Side-chain edits to an antibody Fv modelled against a KTSC domain-containing protein

The target is a KTSC domain-containing protein from Gammaproteobacteria, possibly a single domain of it: MTKYRNLNGNSSVAGYEITPYHIDIVFNDNSLYRYDYGVTGQSHVETMKSLALRGWGLCSYIQRFVKKKYAAKSKYLSI

The starting binder is an antibody Fv with heavy and light variable domains: VH: EVQLVESGGGLVQPGGSLRLSCAASGFTLDDYFMHWVRQAPGKGLEWVAEFLLLVEHAYYADSVKGRFTISADTSKNTAYLQMNSLRAEDTAVYYCAREHHDPGTGQLHYSVDYWGQGTLVTVSS VL: DIQMTQSPSSLSASVGDRVTITCRASQSILHYLAWYQQKPGKAPKLLIYSTSILYSGVPSRFSGSRSGTDFTLTISSLQPEDFATYYCQQLLGSPFTFGQGTKVEIK

A model of the two together, with the target as the first chain:
Amino acid sequence: MTKYRNLNGNSSVAGYEITPYHIDIVFNDNSLYRYDYGVTGQSHVETMKSLALRGWGLCSYIQRFVKKKYAAKSKYLSI
Amino acid sequence: EVQLVESGGGLVQPGGSLRLSCAASGFTLDDYFMHWVRQAPGKGLEWVAEFLLLVEHAYYADSVKGRFTISADTSKNTAYLQMNSLRAEDTAVYYCAREHHDPGTGQLHYSVDYWGQGTLVTVSS
Amino acid sequence: DIQMTQSPSSLSASVGDRVTITCRASQSILHYLAWYQQKPGKAPKLLIYSTSILYSGVPSRFSGSRSGTDFTLTISSLQPEDFATYYCQQLLGSPFTFGQGTKVEIK
Repeated sequence: MTKYRNLNGNSSVAGYEITPYHIDIVFNDNSLYRYDYGVTGQSHVETMKSLALRGWGLCSYIQRFVKKKYAAKSKYLSI
Repeated sequence: EVQLVESGGGLVQPGGSLRLSCAASGFTLDDYFMHWVRQAPGKGLEWVAEFLLLVEHAYYADSVKGRFTISADTSKNTAYLQMNSLRAEDTAVYYCAREHHDPGTGQLHYSVDYWGQGTLVTVSS
Repeated sequence: DIQMTQSPSSLSASVGDRVTITCRASQSILHYLAWYQQKPGKAPKLLIYSTSILYSGVPSRFSGSRSGTDFTLTISSLQPEDFATYYCQQLLGSPFTFGQGTKVEIK
């Protein structure tokens, strides 16, 4: 899991993991969401990958455009 | 068909302000990662800022943070760069530019393919 | 921040020569590198994105390659219209830094 840079300082996104066809997002409350090409859509997933790498705007994008379009939801347990 | 036109450059004294415009045609500004890039006379390219209107966020180079601010008028498909507390080292041609995007898939290609002609800002006593 | 160190700063070559320009990233940027051509008084033009993919309309004499953090732009047979300054840019993450440029002059 890669730490999200949070360059604007106010994001609830803690980390992410990028694969060819999905992105996983961990939030500060340890919730884990998977966004994939099938459920979320390729354009959204690719935009989210870019925002994750840039380190800004990712949480805003999620809340505005993909809030309920995740393929899976779980808890991220950092043991 | 895609065009970007910068305007608003000119001569200004140190400590002064200018507002640059980036008027877009052939596409909707909201949907694209956009950049401001500058080039001092006889020098190389310097990245200044990026923004995505869709999420109402921007990020700035350390050299301009707190002095430069991006805004937009979406009804005019135009972005603005408000430049305050200008310094001699801000003298440059300023370009606005659009990131490379596959319109079929929405995939970003992590490059800048459309540039405006640039507008010159001169900060001199 | 990721620094892009470009070399040489200038070179002179004859039409038909093979020209090689290099960029070194201060840390891994994967394949997220673009090359631009700029002629005096004009905006830059995209040549290559993602290290090695030619932009639409760019002649096949231009190519790009990578070895680790070292990136290379090659012009296989220099043409008179290739007289320009060339820039690399990393696009892994903000700030999206440029190399300082390479001026190519034709003898």

Residues are numbered sequentially along each chain, and binder residues are marked heavy or light. All structures and outcomes here come from computation, and none is measured experimentally.

The site combines helical target residues, including E46, T47, S50, L51, L53, R54, S60, Y61, R64 and F65, with the loop residues R5, L7, N8, W56 and G57. In the starting model, heavy E50 and heavy E99 form salt bridges with target R54, and heavy E56 forms one with target R64. CDR-H2 runs past target W56 toward target F65, while CDR-H3 lies near target E46 and S50. Each candidate is made from the running best and compared with it.

Candidate 1. Light S94W, in CDR-L3, is predicted to bind far worse. The serine hydrogen-bonds to target W56, and its backbone to target R5. With tryptophan, no reliable binding arrangement emerges. The large ring probably cannot fit where a small polar side chain serves, and the starting design remains the running best.

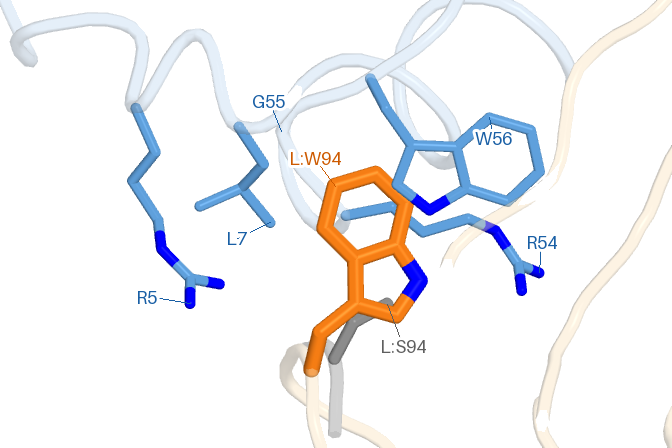
Light S94W is overlaid on the earlier pose near target R5, R54 and W56, with the old side chain gray, the new one orange and target residues blue. In every panel, a dashed line is a polar contact in that particular model; the text follows the consensus of the predictions, so the two can differ.

Candidate 2. With heavy L54K, in CDR-H2, the Fv is predicted to bind better. The leucine rests against target F65 and makes a backbone hydrogen bond to target R64. Lysine keeps the F65 contact, plausibly through its long hydrocarbon stem, but loses the bond. Nearby, the backbone of heavy V55 gains a hydrogen bond to target S60 as heavy H57 loses its own. These exchanges do not clearly explain the gain. The edit is carried forward.

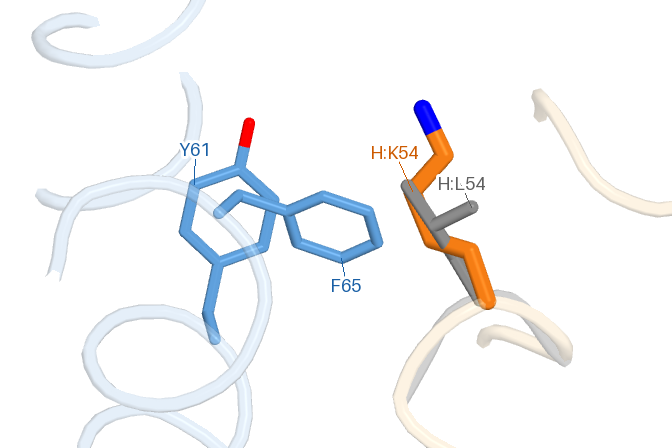
Heavy L54K is shown with target Y61 and F65.

Candidate 3. Heavy L52A, also in CDR-H2, gives a design predicted to bind much worse. Leucine lies against the ring of target W56, whereas the alanine variant cannot be placed on the target with confidence. A methyl group is probably too small to fill this hydrophobic space, so leucine stays.

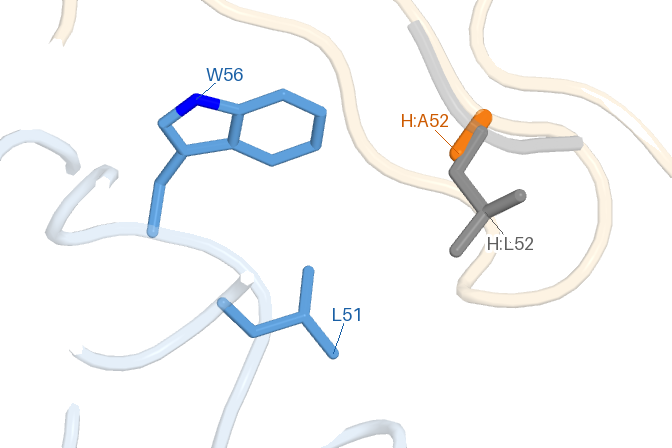
Heavy L52A is shown with target L51 and W56.

Candidate 4. The CDR-H1 edit heavy F33E is predicted to bind far worse. The phenylalanine sits among target T47, S50, L51, R54 and W56, and the glutamate variant yields no dependable complex. Although target R54 offers an opposite charge, it already pairs with heavy E50 and heavy E99. Another carboxylate would likely be costly to bury and would not replace the ring's nonpolar surface. The edit is dropped.

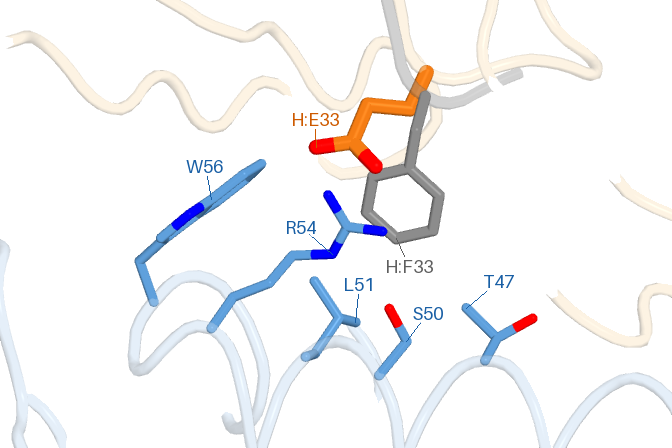
Heavy F33E is overlaid on the earlier pose among target T47, S50, L51, R54 and W56.

Candidate 5. Light F96Y, in CDR-L3, is predicted to bind much worse. Phenylalanine lies against target R54, a common pairing of an aromatic ring with arginine. Tyrosine adds only a hydroxyl, yet the modelled binding position becomes uncertain. There may be no room or hydrogen-bonding partner for that group, and phenylalanine is retained.

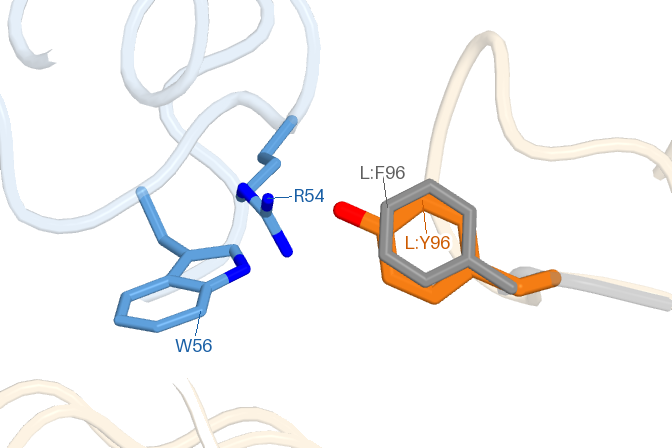
Light F96Y is overlaid on the earlier pose beside target R54 and W56.

Candidate 6. Heavy V55I, in CDR-H2, is predicted to bind better. Valine touches target S60 and Y61, and isoleucine extends that contact to target G57, R64 and F65. The residue's backbone hydrogen bond moves from target S60 to target R64, while heavy L52 loosens against target W56. The extra carbon appears to fill the surface along this helix more completely. This candidate becomes the running best.

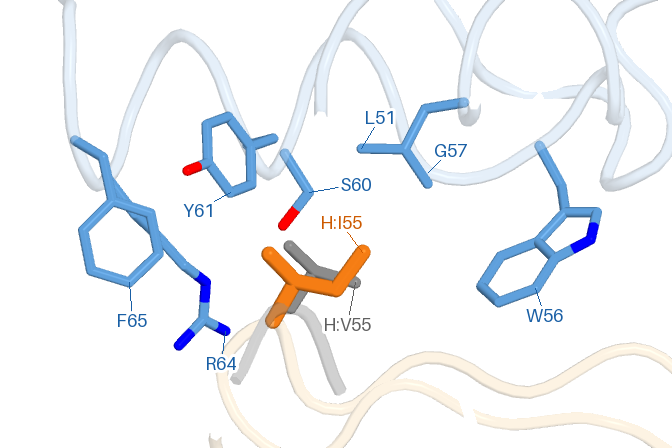
Heavy V55I is shown with target G57, S60, Y61, R64 and F65.

Candidate 7. A design carrying heavy Y110L, in CDR-H3, is predicted to bind worse. Tyrosine covers target S50 and L53, but leucine only grazes target S50 and R54. The shorter side chain seems unable to span the helix face as the ring does, so the edit is not kept.

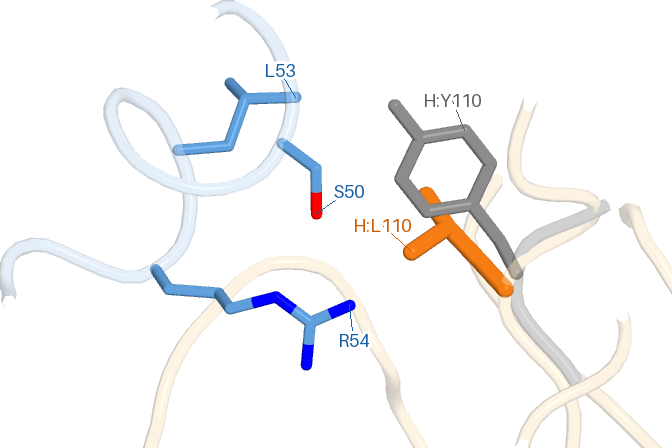
Heavy Y110L is shown with target S50, L53 and R54.

Candidate 8. Heavy F33Y is predicted to bind far worse. Tyrosine forms new hydrogen bonds to target S50 and the backbone of target T47, and still touches target S50, L51 and R54. However, it loses phenylalanine's close packing with target T47 and W56. Together with the glutamate result, this suggests that a snug nonpolar fit matters more here than added polar bonds. The running best is unchanged.

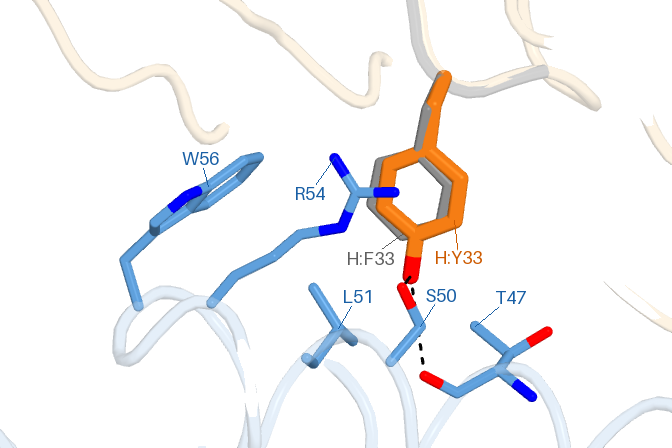
Heavy F33Y is shown among target T47, S50, L51, R54 and W56.

Candidate 9. With heavy I55E, the design is predicted to bind much worse. Isoleucine nestles among target G57, S60, Y61, R64 and F65, and the glutamate variant has no trustworthy placement. Despite the nearby arginine, this position appears to need hydrophobic bulk, consistent with the earlier gain from valine to isoleucine. Isoleucine stays.

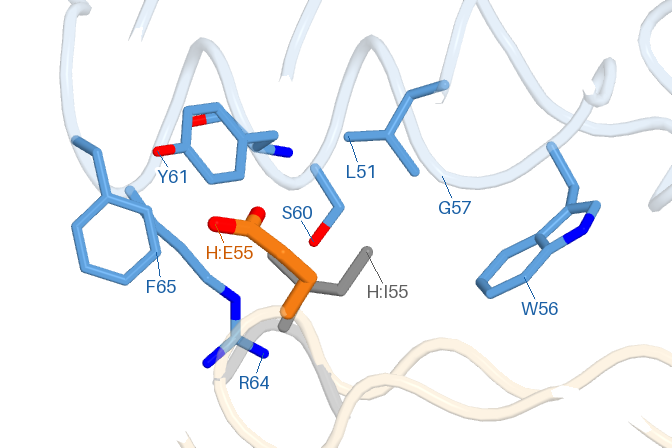
Heavy I55E is overlaid on the earlier pose near target S60, Y61, R64 and F65.

Candidate 10. Heavy H101K, in CDR-H3, is predicted to bind better. Neither histidine nor lysine makes a lasting contact with the target, so the contacts do not explain the result. An effect on loop shape or overall charge is possible but unproven. The edit joins the running best.

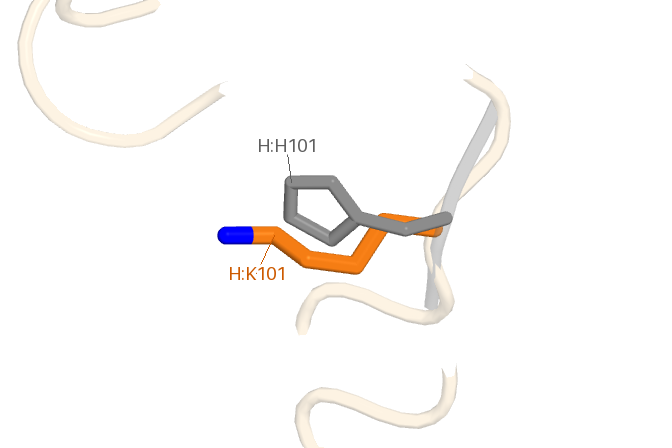
Heavy H101K is shown, with no target residue near enough to draw.

Candidate 11. Heavy Y110L, now made alongside heavy K101, is predicted to bind far worse. Again, tyrosine's coverage of target S50 and L53 gives way to faint contact with target S50 and R54. In addition, heavy F33 loses contact with target S50, and heavy I55 loses its backbone bond to target R64, although heavy E50 gains a hydrogen bond to target W56. The ring may therefore help seat the wider interface, and it is retained.

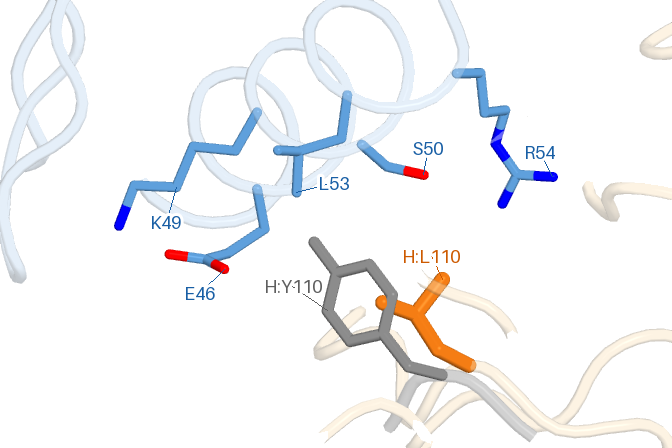
Heavy Y110L is shown with target E46, K49, S50, L53 and R54.

Candidate 12. Heavy L52F is predicted to bind about as well as the running best. Leucine now only brushes target T47 and W56, whereas phenylalanine presses against both and reaches target Y61. Heavy E50 also gains its bond to target W56. In exchange, heavy I55 loses packing with target R64 and F65, and heavy E56 with target R64. These shifts seem to cancel, suggesting that the position tolerates more bulk though not the truncation to alanine. Leucine is kept.

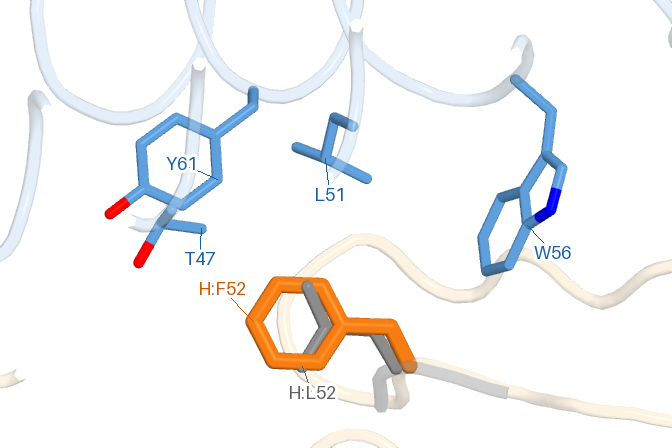
Heavy L52F is shown with target T47, L51, W56 and Y61.

Candidate 13. Heavy A58G, in CDR-H2, leaves predicted binding essentially unchanged. Alanine makes marginal contact with target N8 and W56, while glycine forms a backbone hydrogen bond to target N8. Heavy E50 and heavy H57 gain hydrogen bonds to target W56 and S60, respectively, but heavy F33 loses packing with target S50 and heavy H57 with target G57. The methyl group appears to matter little, and the edit is not adopted.

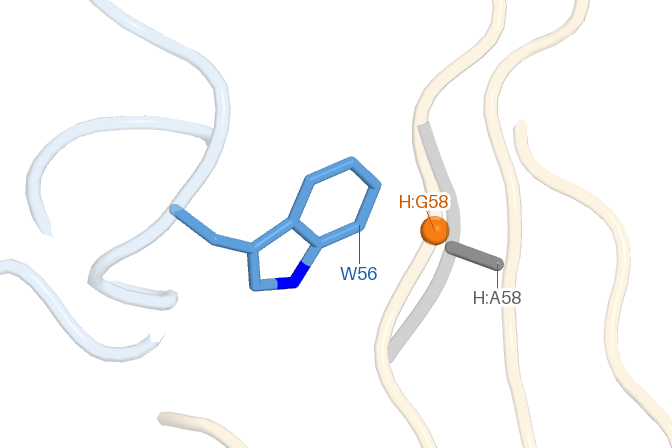
Heavy A58G is shown with target W56.

Candidate 14. Heavy F33L is predicted to bind worse. Leucine keeps contact with target R54 and W56 but gives up target T47, S50 and L51. New contacts from heavy L52 to target L51 and from heavy E50 to target W56 do not make up the difference. The penalty is smaller than with glutamate or tyrosine, plausibly because leucine is nonpolar but underfills the space. Phenylalanine remains.

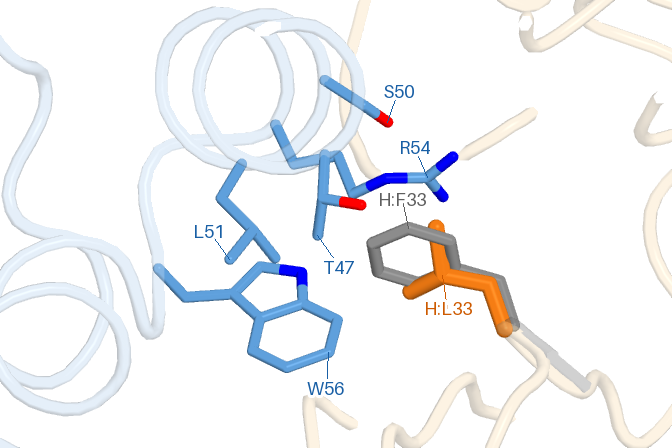
Heavy F33L is shown among target T47, S50, L51, R54 and W56.

Candidate 15. With heavy L108V, in CDR-H3, the Fv is predicted to bind about the same. Leucine skims target E46, T47 and S50, and valine sits more closely against target E46 and S50. Light S94 also gains hydrogen bonds to the backbone of target R54. These added contacts bring no clear benefit, so the running best stands.

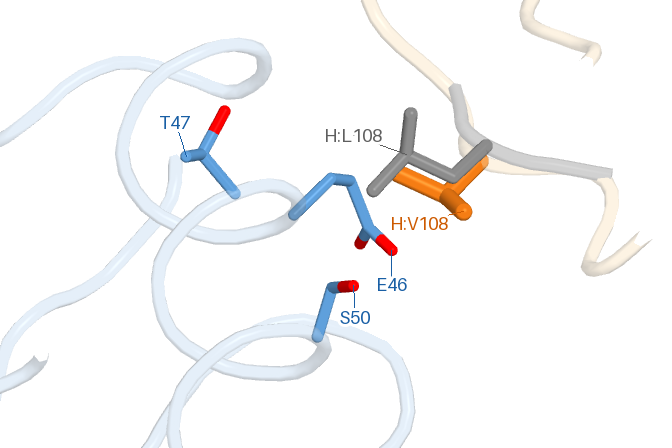
Heavy L108V is shown with target E46, T47 and S50.

Candidate 16. Heavy H57E, in CDR-H2, is predicted to bind better. In the running best, histidine touches target W56 and G57 without hydrogen bonding. Glutamate keeps the W56 contact and bonds to target N8 and S60, partners that histidine had in the starting model. Heavy E50 gains its bond to target W56, and light S94 settles against target R54 and bonds to its backbone. A flexible carboxylate plausibly suits the amide and hydroxyl donors at this spot. The edit is kept.

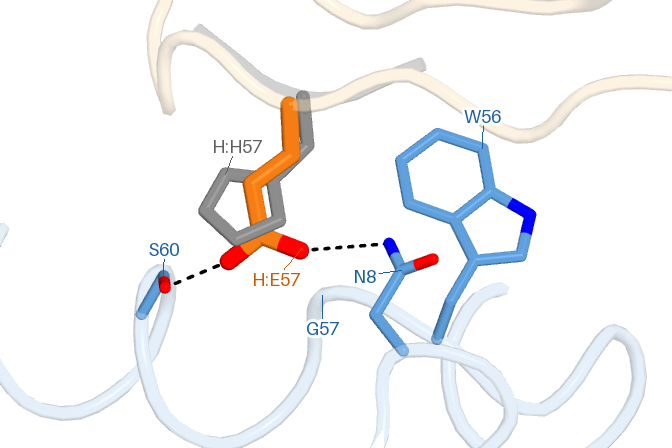
Heavy H57E is shown with target N8, W56, G57 and S60.

The best design overall is candidate 16, which combines heavy L54K, V55I, H57E and H101K with an unchanged light chain. Its modelled interface is confident, and it is predicted to bind far better than the starting design.

Its sequence is: VH: EVQLVESGGGLVQPGGSLRLSCAASGFTLDDYFMHWVRQAPGKGLEWVAEFLLKIEEAYYADSVKGRFTISADTSKNTAYLQMNSLRAEDTAVYYCAREHKDPGTGQLHYSVDYWGQGTLVTVSS VL: DIQMTQSPSSLSASVGDRVTITCRASQSILHYLAWYQQKPGKAPKLLIYSTSILYSGVPSRFSGSRSGTDFTLTISSLQPEDFATYYCQQLLGSPFTFGQGTKVEIK

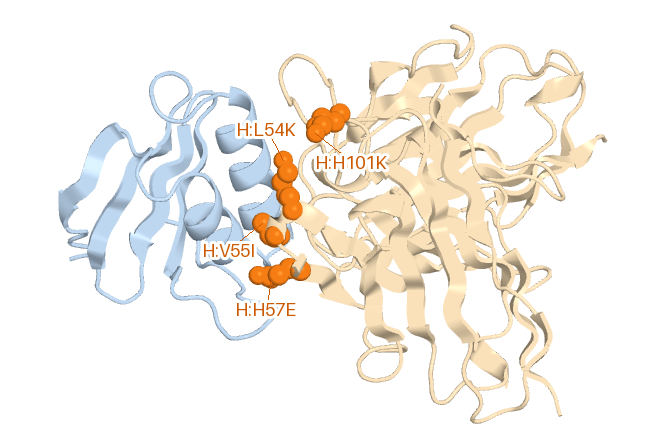
The whole final complex is shown with the target pale blue, the binder pale orange and the side chains that differ from the start as orange spheres.

Against this target, the predictions favor a closely fitted nonpolar core around target R54 and W56. Phenylalanine is preferred at heavy 33 and light 96, leucine or phenylalanine at heavy 52, and the small polar serine at light 94. On either side, the models favor tyrosine at heavy 110 over target S50 and L53, and isoleucine at heavy 55 against target Y61, R64 and F65.

Acidic side chains appear to belong where they have polar partners and displace no hydrophobic anchor. Heavy E57 meets target N8 and S60, while the unedited heavy E50 and E99 pair with target R54, and heavy E56 with target R64. Lysine is favored at heavy 54 and 101, for reasons the contacts leave open, and the conservative edits at heavy 58 and 108 make little difference.

The predictions argue against glutamate at heavy 33 or 55, a ring hydroxyl at heavy 33 or light 96, tryptophan at light 94, and smaller side chains at heavy 33, 52 or 110. Added hydrogen bonds are not expected to compensate for a poorer fit in the core.